# Side-chain replacements in a minibinder against a head-tail connector protein

A tryptophan on the C-terminal helix was the most distinctive residue of this site on the head-tail connector protein from *Oenococcus oeni*. The binder was a helical miniprotein of 89 residues. All structures and binding outcomes described here came from computation, and none was measured.

Target sequence: MADDSAVTPVAPVTPAIMQDYLKVEADESVLQDLITTSEIETQNAINSDIPLTVYRTYSVFNQAVKTLVDFLYFSRGDQSDQKVAYPLSYQFLLNNLRWKVLNDYII

Starting binder: SSEEEVRRNQREVLEKFRRLINDPEFMEFLKQRMPDKAAMLKEVAERGPEVSDEEMRRIFLALVVGDLAFVRLAMKFFRRKAEEERRRQ

Backbone model:
């Protein structure tokens, strides 16, 4: 176990997982950057003082990250002057995660 | 189901939040750090049962999604109180 022994029941999001999820052979460094961005974005949407190692123990967090990586990967070539809202599937997962984390760690 | 889990977590969070805004120690702690939020939450607590769960949910989410400072203070308060209860009478 790296920093958190509670990770075992939930598989973390990795570039290999994303290659399989997206059915692509994208460079692992590209996928890792998107994974990192998506993890931090999701963390910031709930509470940035709770470490990523905690978030990674929630299967819903890992699903939200995969969903956001999917969105970012296939929209990475779009013109940036037109903002597109994150997918509704991500927003559903984020809301589920938010209430779990708020119940467990904040109140 | 996941929908039932969300509803359970929401209910539990809102029950805790109602207790928190009626806790004089927390409200004094908040007043010293974030007096505008303390004044608003004091009004919410005074309305008591007239504040529906749906309205309470909106109030809570506005505090925790839009302002990390409130969340940080709430986390500090709860962790401090839990530690004190473990060590003292």
């Amino acid at each position: 176990m790296a920093d958190d022994s509670a990770v075992t029941p939930v598989a973390p999001v990795t570039p290999a997982i994303m290659q399989d999820y997206l059915k692509v052979e994208a460079d692992e460094s590209v996928l890792q950057d998107l994974i990192t961005t998506s993890e931090i974005e999701t963390q910031n949407a709930i509470n940035s003082d709770i470490p990523l190692t905690v978030y990674r123990t929630y299967s819903v967090f890992n699903q939200a990250v995969k969903t956001l990586v999917d969105f970012l990967y296939f929209s990475r070539g779009d013109q940036s002057d037109q903002k597109v809202a994150y997918p509704l599937s991500y927003q559903f997962l984020l809301n589920n995660l938010r209430w779990k984390v708020l119940n467990d760690y904040i109140i | 189901s996941s929908e039932e889990e969300v509803r359970r977590n929401q209910r539990e969070v809102l029950e805790k939040f109602r207790r928190l805004i009626n806790d004089p120690e927390f409200m004094e702690f908040l007043k010293q750090r974030m007096p505008d939020k303390a004044a608003m939450l004091k009004e919410v607590a005074e309305r008591g049962p007239e504040v529906s769960d749906e309205e309470m949910r909106r109030i809570f989410l506005a505090l925790v999604v839009g302002d990390l400072a409130f969340v940080r203070l709430a986390m500090k308060f709860f962790r401090r109180k839990a530690e004190e209860e473990r060590r003292r009478q």

At the start, binder helices 1 and 4 surrounded the target's Trp99 and reached along its helix to Leu102, Asn103 and the terminal Ile107. Binder helix 5 met the end of the target chain and the region around Asp49. Each step made one replacement in the parent, the best design up to that point.

## Step 1: F78K

Predicted affinity was much higher with F78K, which entered the parent. On helix 5, both Phe78 and the new lysine lay against the target's Ile107. Binder Val13 also gained contact with Ile107, while some packing on the target's Asn47, Asp49 and Asn103 disappeared. A positive charge may have suited the nearby C-terminal carboxylate, although no such salt bridge was seen.

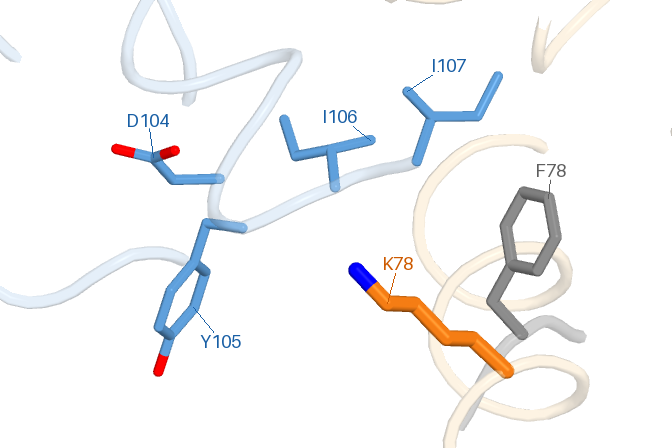
F78K beside target Asp104, Tyr105, Ile106 and Ile107, with the old side chain gray, the new one orange and target residues blue. The close-ups each come from a single predicted structure, whose polar contacts are dashed; the description keeps to bonds found in a majority of the models.

## Step 2: Q10N

Q10N came out far behind in the prediction. Gln10 on helix 1 had rested against the target's Trp99, and the variant could not be placed reliably. Asparagine keeps the amide but is one methylene shorter, so it may have failed to reach the ring.

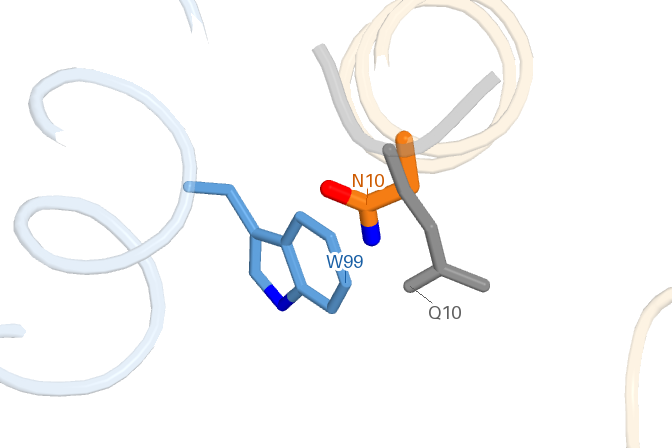
Q10N near target Trp99, with the variant laid onto the parent's pose.

## Step 3: V13S

Computed binding went down sharply with V13S. Val13 on helix 1 had nestled among the target's Trp99, Leu102, Asn103 and Ile107, whereas the serine variant had no dependable binding mode. A small polar group probably could not fill this largely nonpolar space.

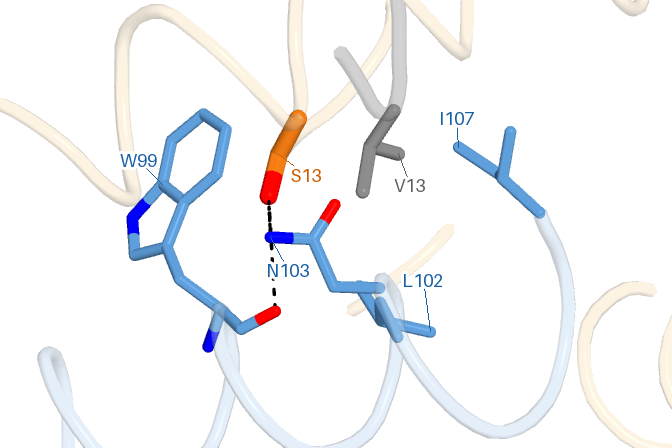
V13S among target Trp99, Leu102, Asn103 and Ile107.

## Step 4: L68I

L68I left predicted affinity about the same and was not kept. Leu68 on helix 5 had leaned on the target's Asp49, while isoleucine only grazed Asn47 and Asp49. Hydrocarbon contact with this polar loop apparently contributed little at this position.

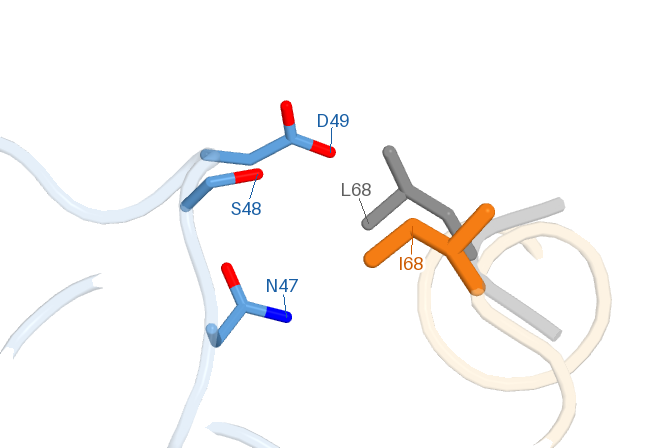
L68I beside target Asn47, Ser48 and Asp49.

## Step 5: F60V

F60V was predicted to improve binding and was carried forward. Phe60 on helix 4 had contacted the target's Trp99, Leu102 and Ile107, yet valine merely brushed Leu102. These contacts did not explain the gain, though the large ring may have crowded the interface.

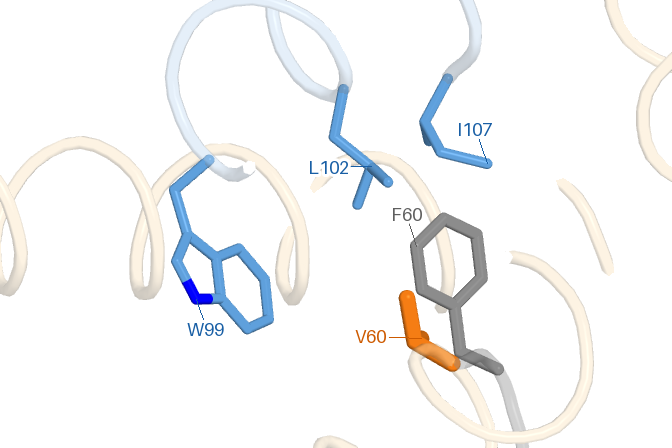
F60V facing target Trp99, Leu102 and Ile107.

## Step 6: L61Y

With L61Y, computed binding hardly moved, and the parent retained leucine. This helix 4 side chain switched partners from the target's Trp99 to Arg98, and binder Lys78 gained a hydrogen bond to the target backbone at Ile107. The gains may simply have offset the loss.

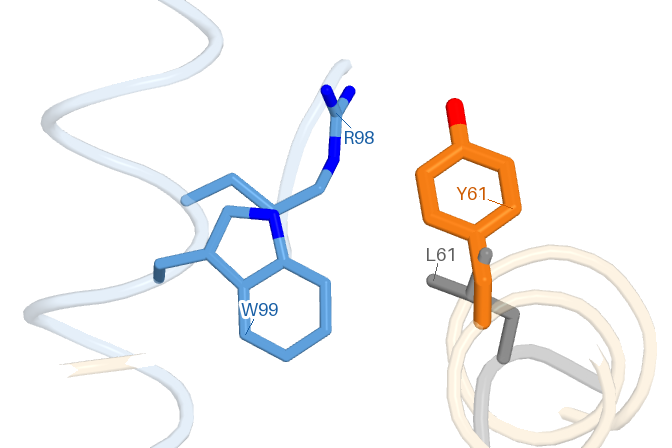
L61Y next to target Arg98 and Trp99.

## Step 7: K78Y

The replacement K78Y was computed to be strongly unfavorable. Tyrosine preserved the contact with the target's Ile107 and added a hydrogen bond to its backbone, while binder Glu5 stopped packing against target Lys100. Both aromatic residues tried here fared far worse than lysine, suggesting that charge or flexibility mattered more than the extra bond.

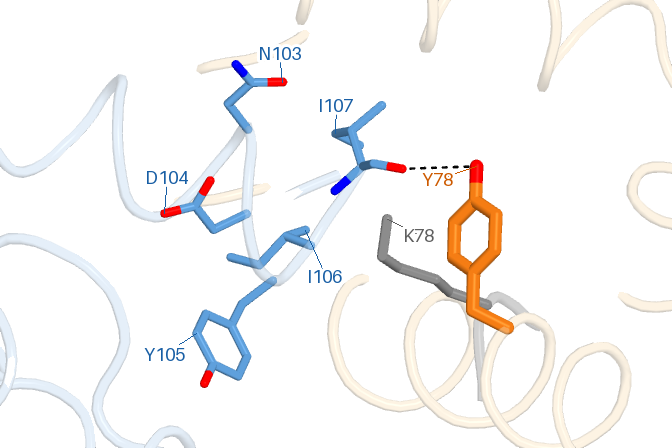
K78Y alongside target residues Asn103 through Ile107.

## Step 8: F17L

Predicted affinity was lower with F17L. Phe17 on helix 1 had pressed against the target's Ile107, which leucine scarcely reached, and binder Val13 lost its contact there too. The larger ring probably helped enclose this terminal side chain.

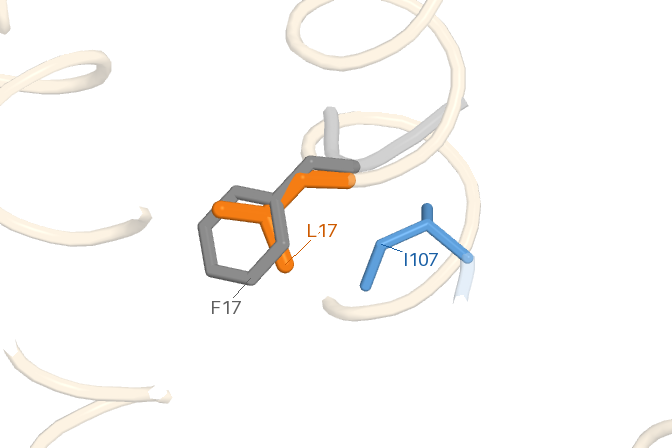
F17L near target Ile107.

## Step 9: Q10L

Q10L was predicted to impair binding severely. Like glutamine, leucine met the target's Trp99, but binder Val13 and Phe17 both lost target Ile107, while binder Arg72 gained packing on target Asp49. Together with Q10N, this suggested that glutamine's length and polar tip helped seat helix 1.

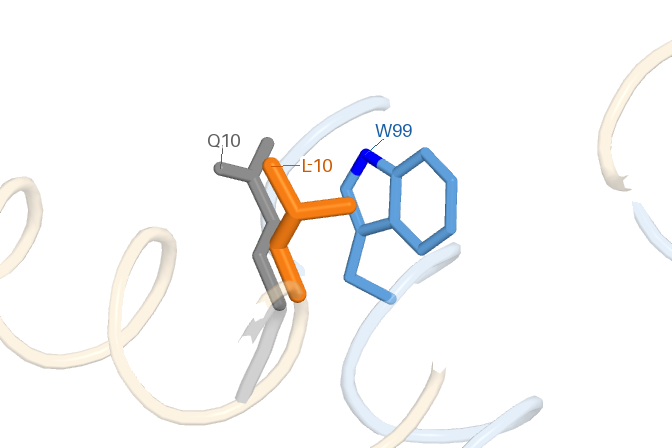
Q10L beside target Trp99.

## Step 10: A74V

A74V came out level with the parent in the prediction and was set aside. Ala74 on helix 5 had skimmed the target's Ile106, and valine made similarly faint contact with Ile106 and Ile107. As in step 6, a new hydrogen bond from binder Lys78 to the Ile107 backbone came with no net benefit.

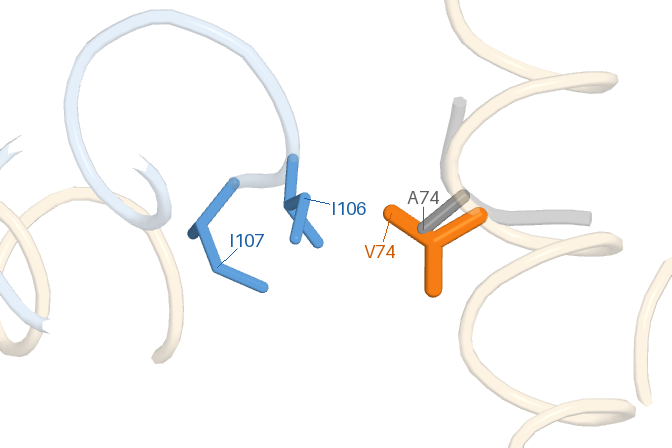
A74V near target Ile106 and Ile107.

## Step 11: V6A

Computed binding went down with V6A. Both side chains, early in helix 1, sat against the target's Asn96, so no lost partner accounted for the drop. Alanine presumably buried less surface there.

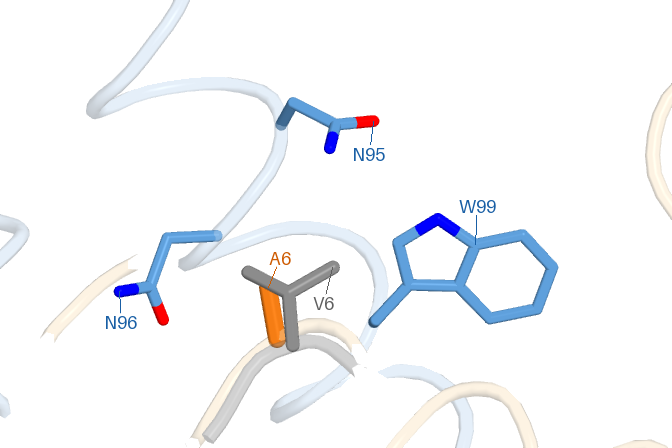
V6A with target Asn95, Asn96 and Trp99.

## Step 12: V13M

V13M gave a much lower predicted affinity. Valine's fit among the target's Trp99, Leu102, Asn103 and Ile107 gave way to a complex too uncertain to interpret. Since long, nonpolar methionine fared poorly as serine had, the position seemed to require compactness as well as hydrophobicity.

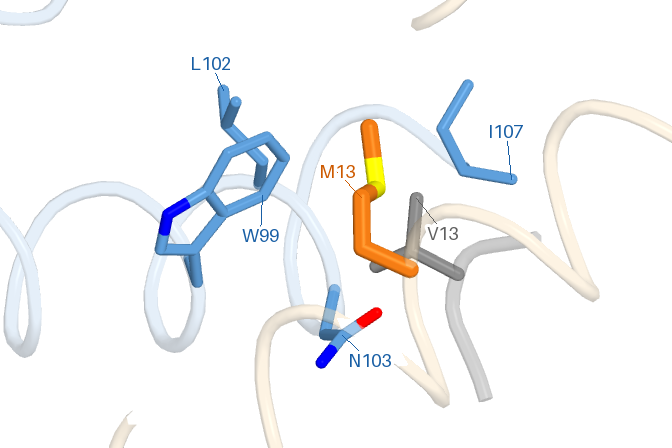
V13M among target Trp99, Leu102, Asn103 and Ile107.

## Step 13: R72M

In the prediction, R72M came out behind the parent. Arg72 on helix 5 had formed a salt bridge with the target's Asp49, and neutral methionine kept only a glancing contact. Loss of the charge pair was the likely cost.

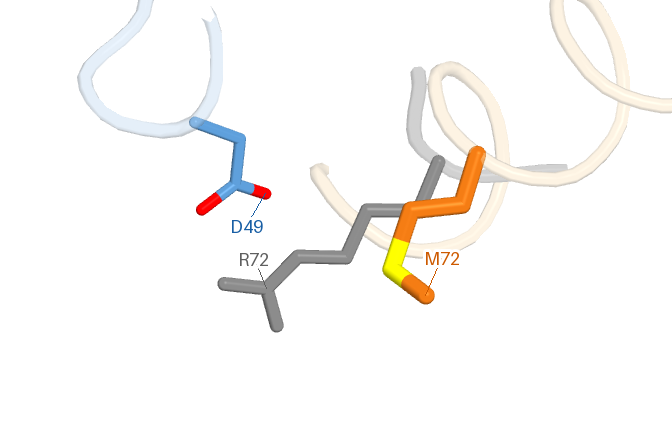
R72M opposite target Asp49.

## Step 14: K16R

K16R made no appreciable difference to computed binding, so lysine stayed. From helix 1, either residue hydrogen-bonded to the side chain and backbone of the target's Asn103 and lay against Ile107. The two long, positively charged donors appeared interchangeable.

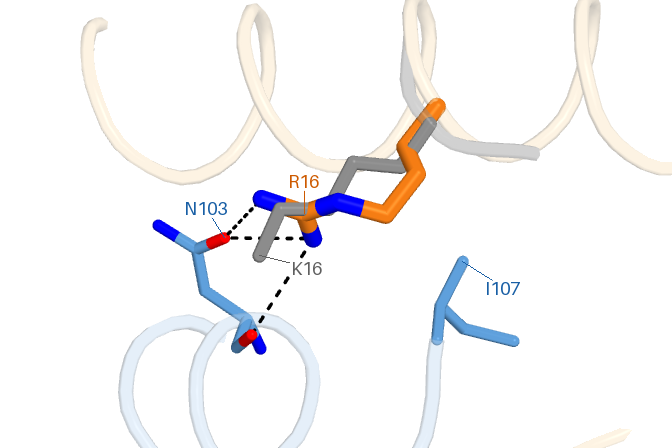
K16R beside target Asn103 and Ile107.

## Step 15: V6L

Predicted affinity was essentially unchanged by V6L, which was not adopted. Leucine maintained valine's contact with the target's Asn96 and also reached Trp99. Taken with V6A, this suggested that valine already supplied enough bulk.

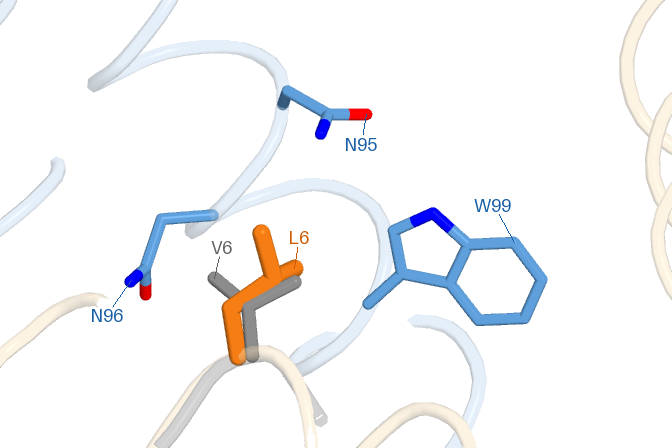
V6L with target Asn95, Asn96 and Trp99.

## Step 16: V64L

V64L was computed to be favorable and became part of the parent. Val64 on helix 4 had touched only the target's Leu102, whereas leucine extended to Ile106 and Ile107 as well. Its binder neighbor Val65 also settled against target Arg98 and Leu102. The longer side chain probably covered this hydrophobic patch more fully.

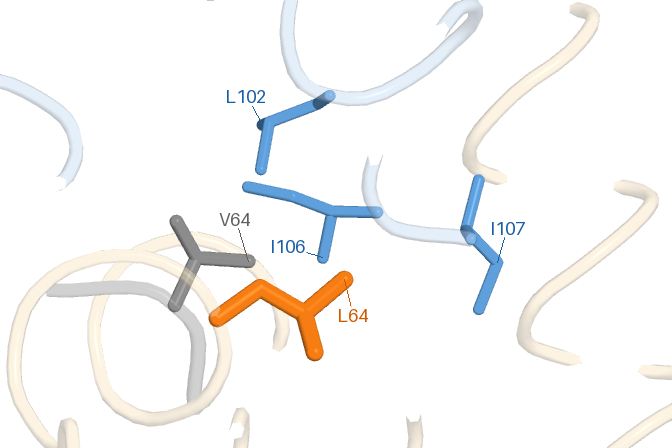
V64L facing target Leu102, Ile106 and Ile107.

## Step 17: K76E

The charge reversal K76E was about neutral in the prediction and was not retained. Neither side chain at this helix 5 position made lasting contact with the target, which probably explained the indifference.

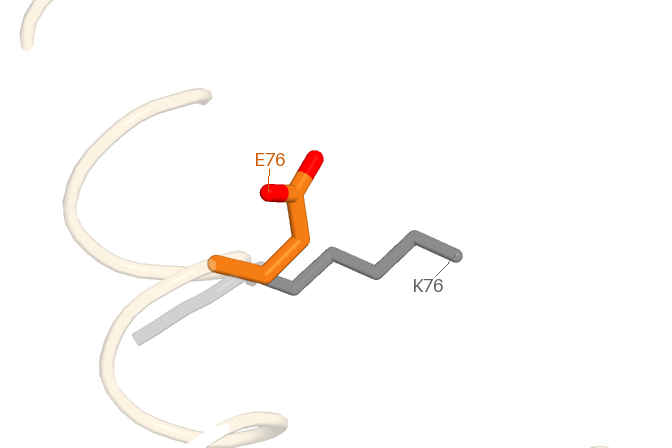
K76E, with no target residue close enough to be drawn.

## Step 18: E12N

Computed binding held steady with E12N, and the parent kept glutamate. Glu12 on helix 1 had hydrogen-bonded to the target's Asn103, which asparagine only brushed. That bond may have been dispensable because binder Asn9 and Lys16 also engaged Asn103.

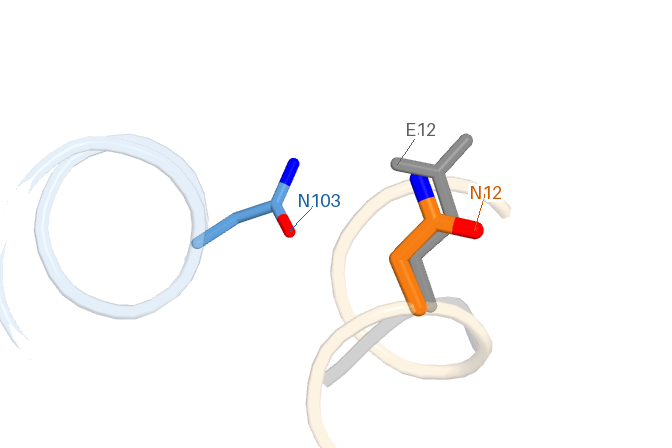
E12N near target Asn103.

## The combined design: F60V/V64L/F78K

The best design carried F60V/V64L/F78K and came out far ahead of the start in the prediction, with a confidently modelled interface. In this complex, binder Val60 rested on the target's Trp99, while Lys78 was no longer among the steady contacts, leaving the reason for its advantage uncertain.

Final binder: SSEEEVRRNQREVLEKFRRLINDPEFMEFLKQRMPDKAAMLKEVAERGPEVSDEEMRRIVLALLVGDLAFVRLAMKFKRRKAEEERRRQ

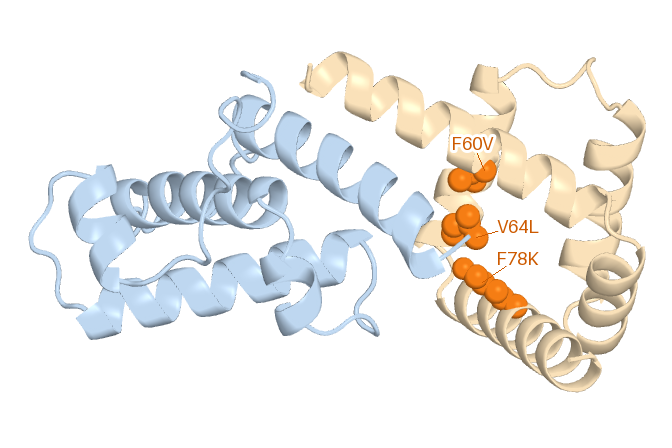
The whole final complex, with the target pale blue, the binder pale orange and the side chains changed by F60V/V64L/F78K as orange spheres.

## What this target wanted from a binder

The predictions favored closely sized side chains around the target's Trp99, Leu102, Ile106 and Ile107. On binder helix 1, that meant glutamine at position 10, compact valine at 13, an aromatic ring at 17 and at least valine's bulk at 6. On helix 4, valine was preferred to phenylalanine at 60, and with that in place, leucine was preferred to valine at 64.

Among the binder's charged residues, the predictions favored Lys78 near the target's C-terminus and Arg72 paired with its Asp49, and accepted lysine or arginine at 16 beside its Asn103. Binder positions 12, 61, 68, 74 and 76 each tolerated the one alternative tried.

The changes to avoid, as computed, were serine or methionine at 13, asparagine or leucine at 10, phenylalanine or tyrosine at 78, smaller side chains at 6 or 17, and loss of the positive charge at 72.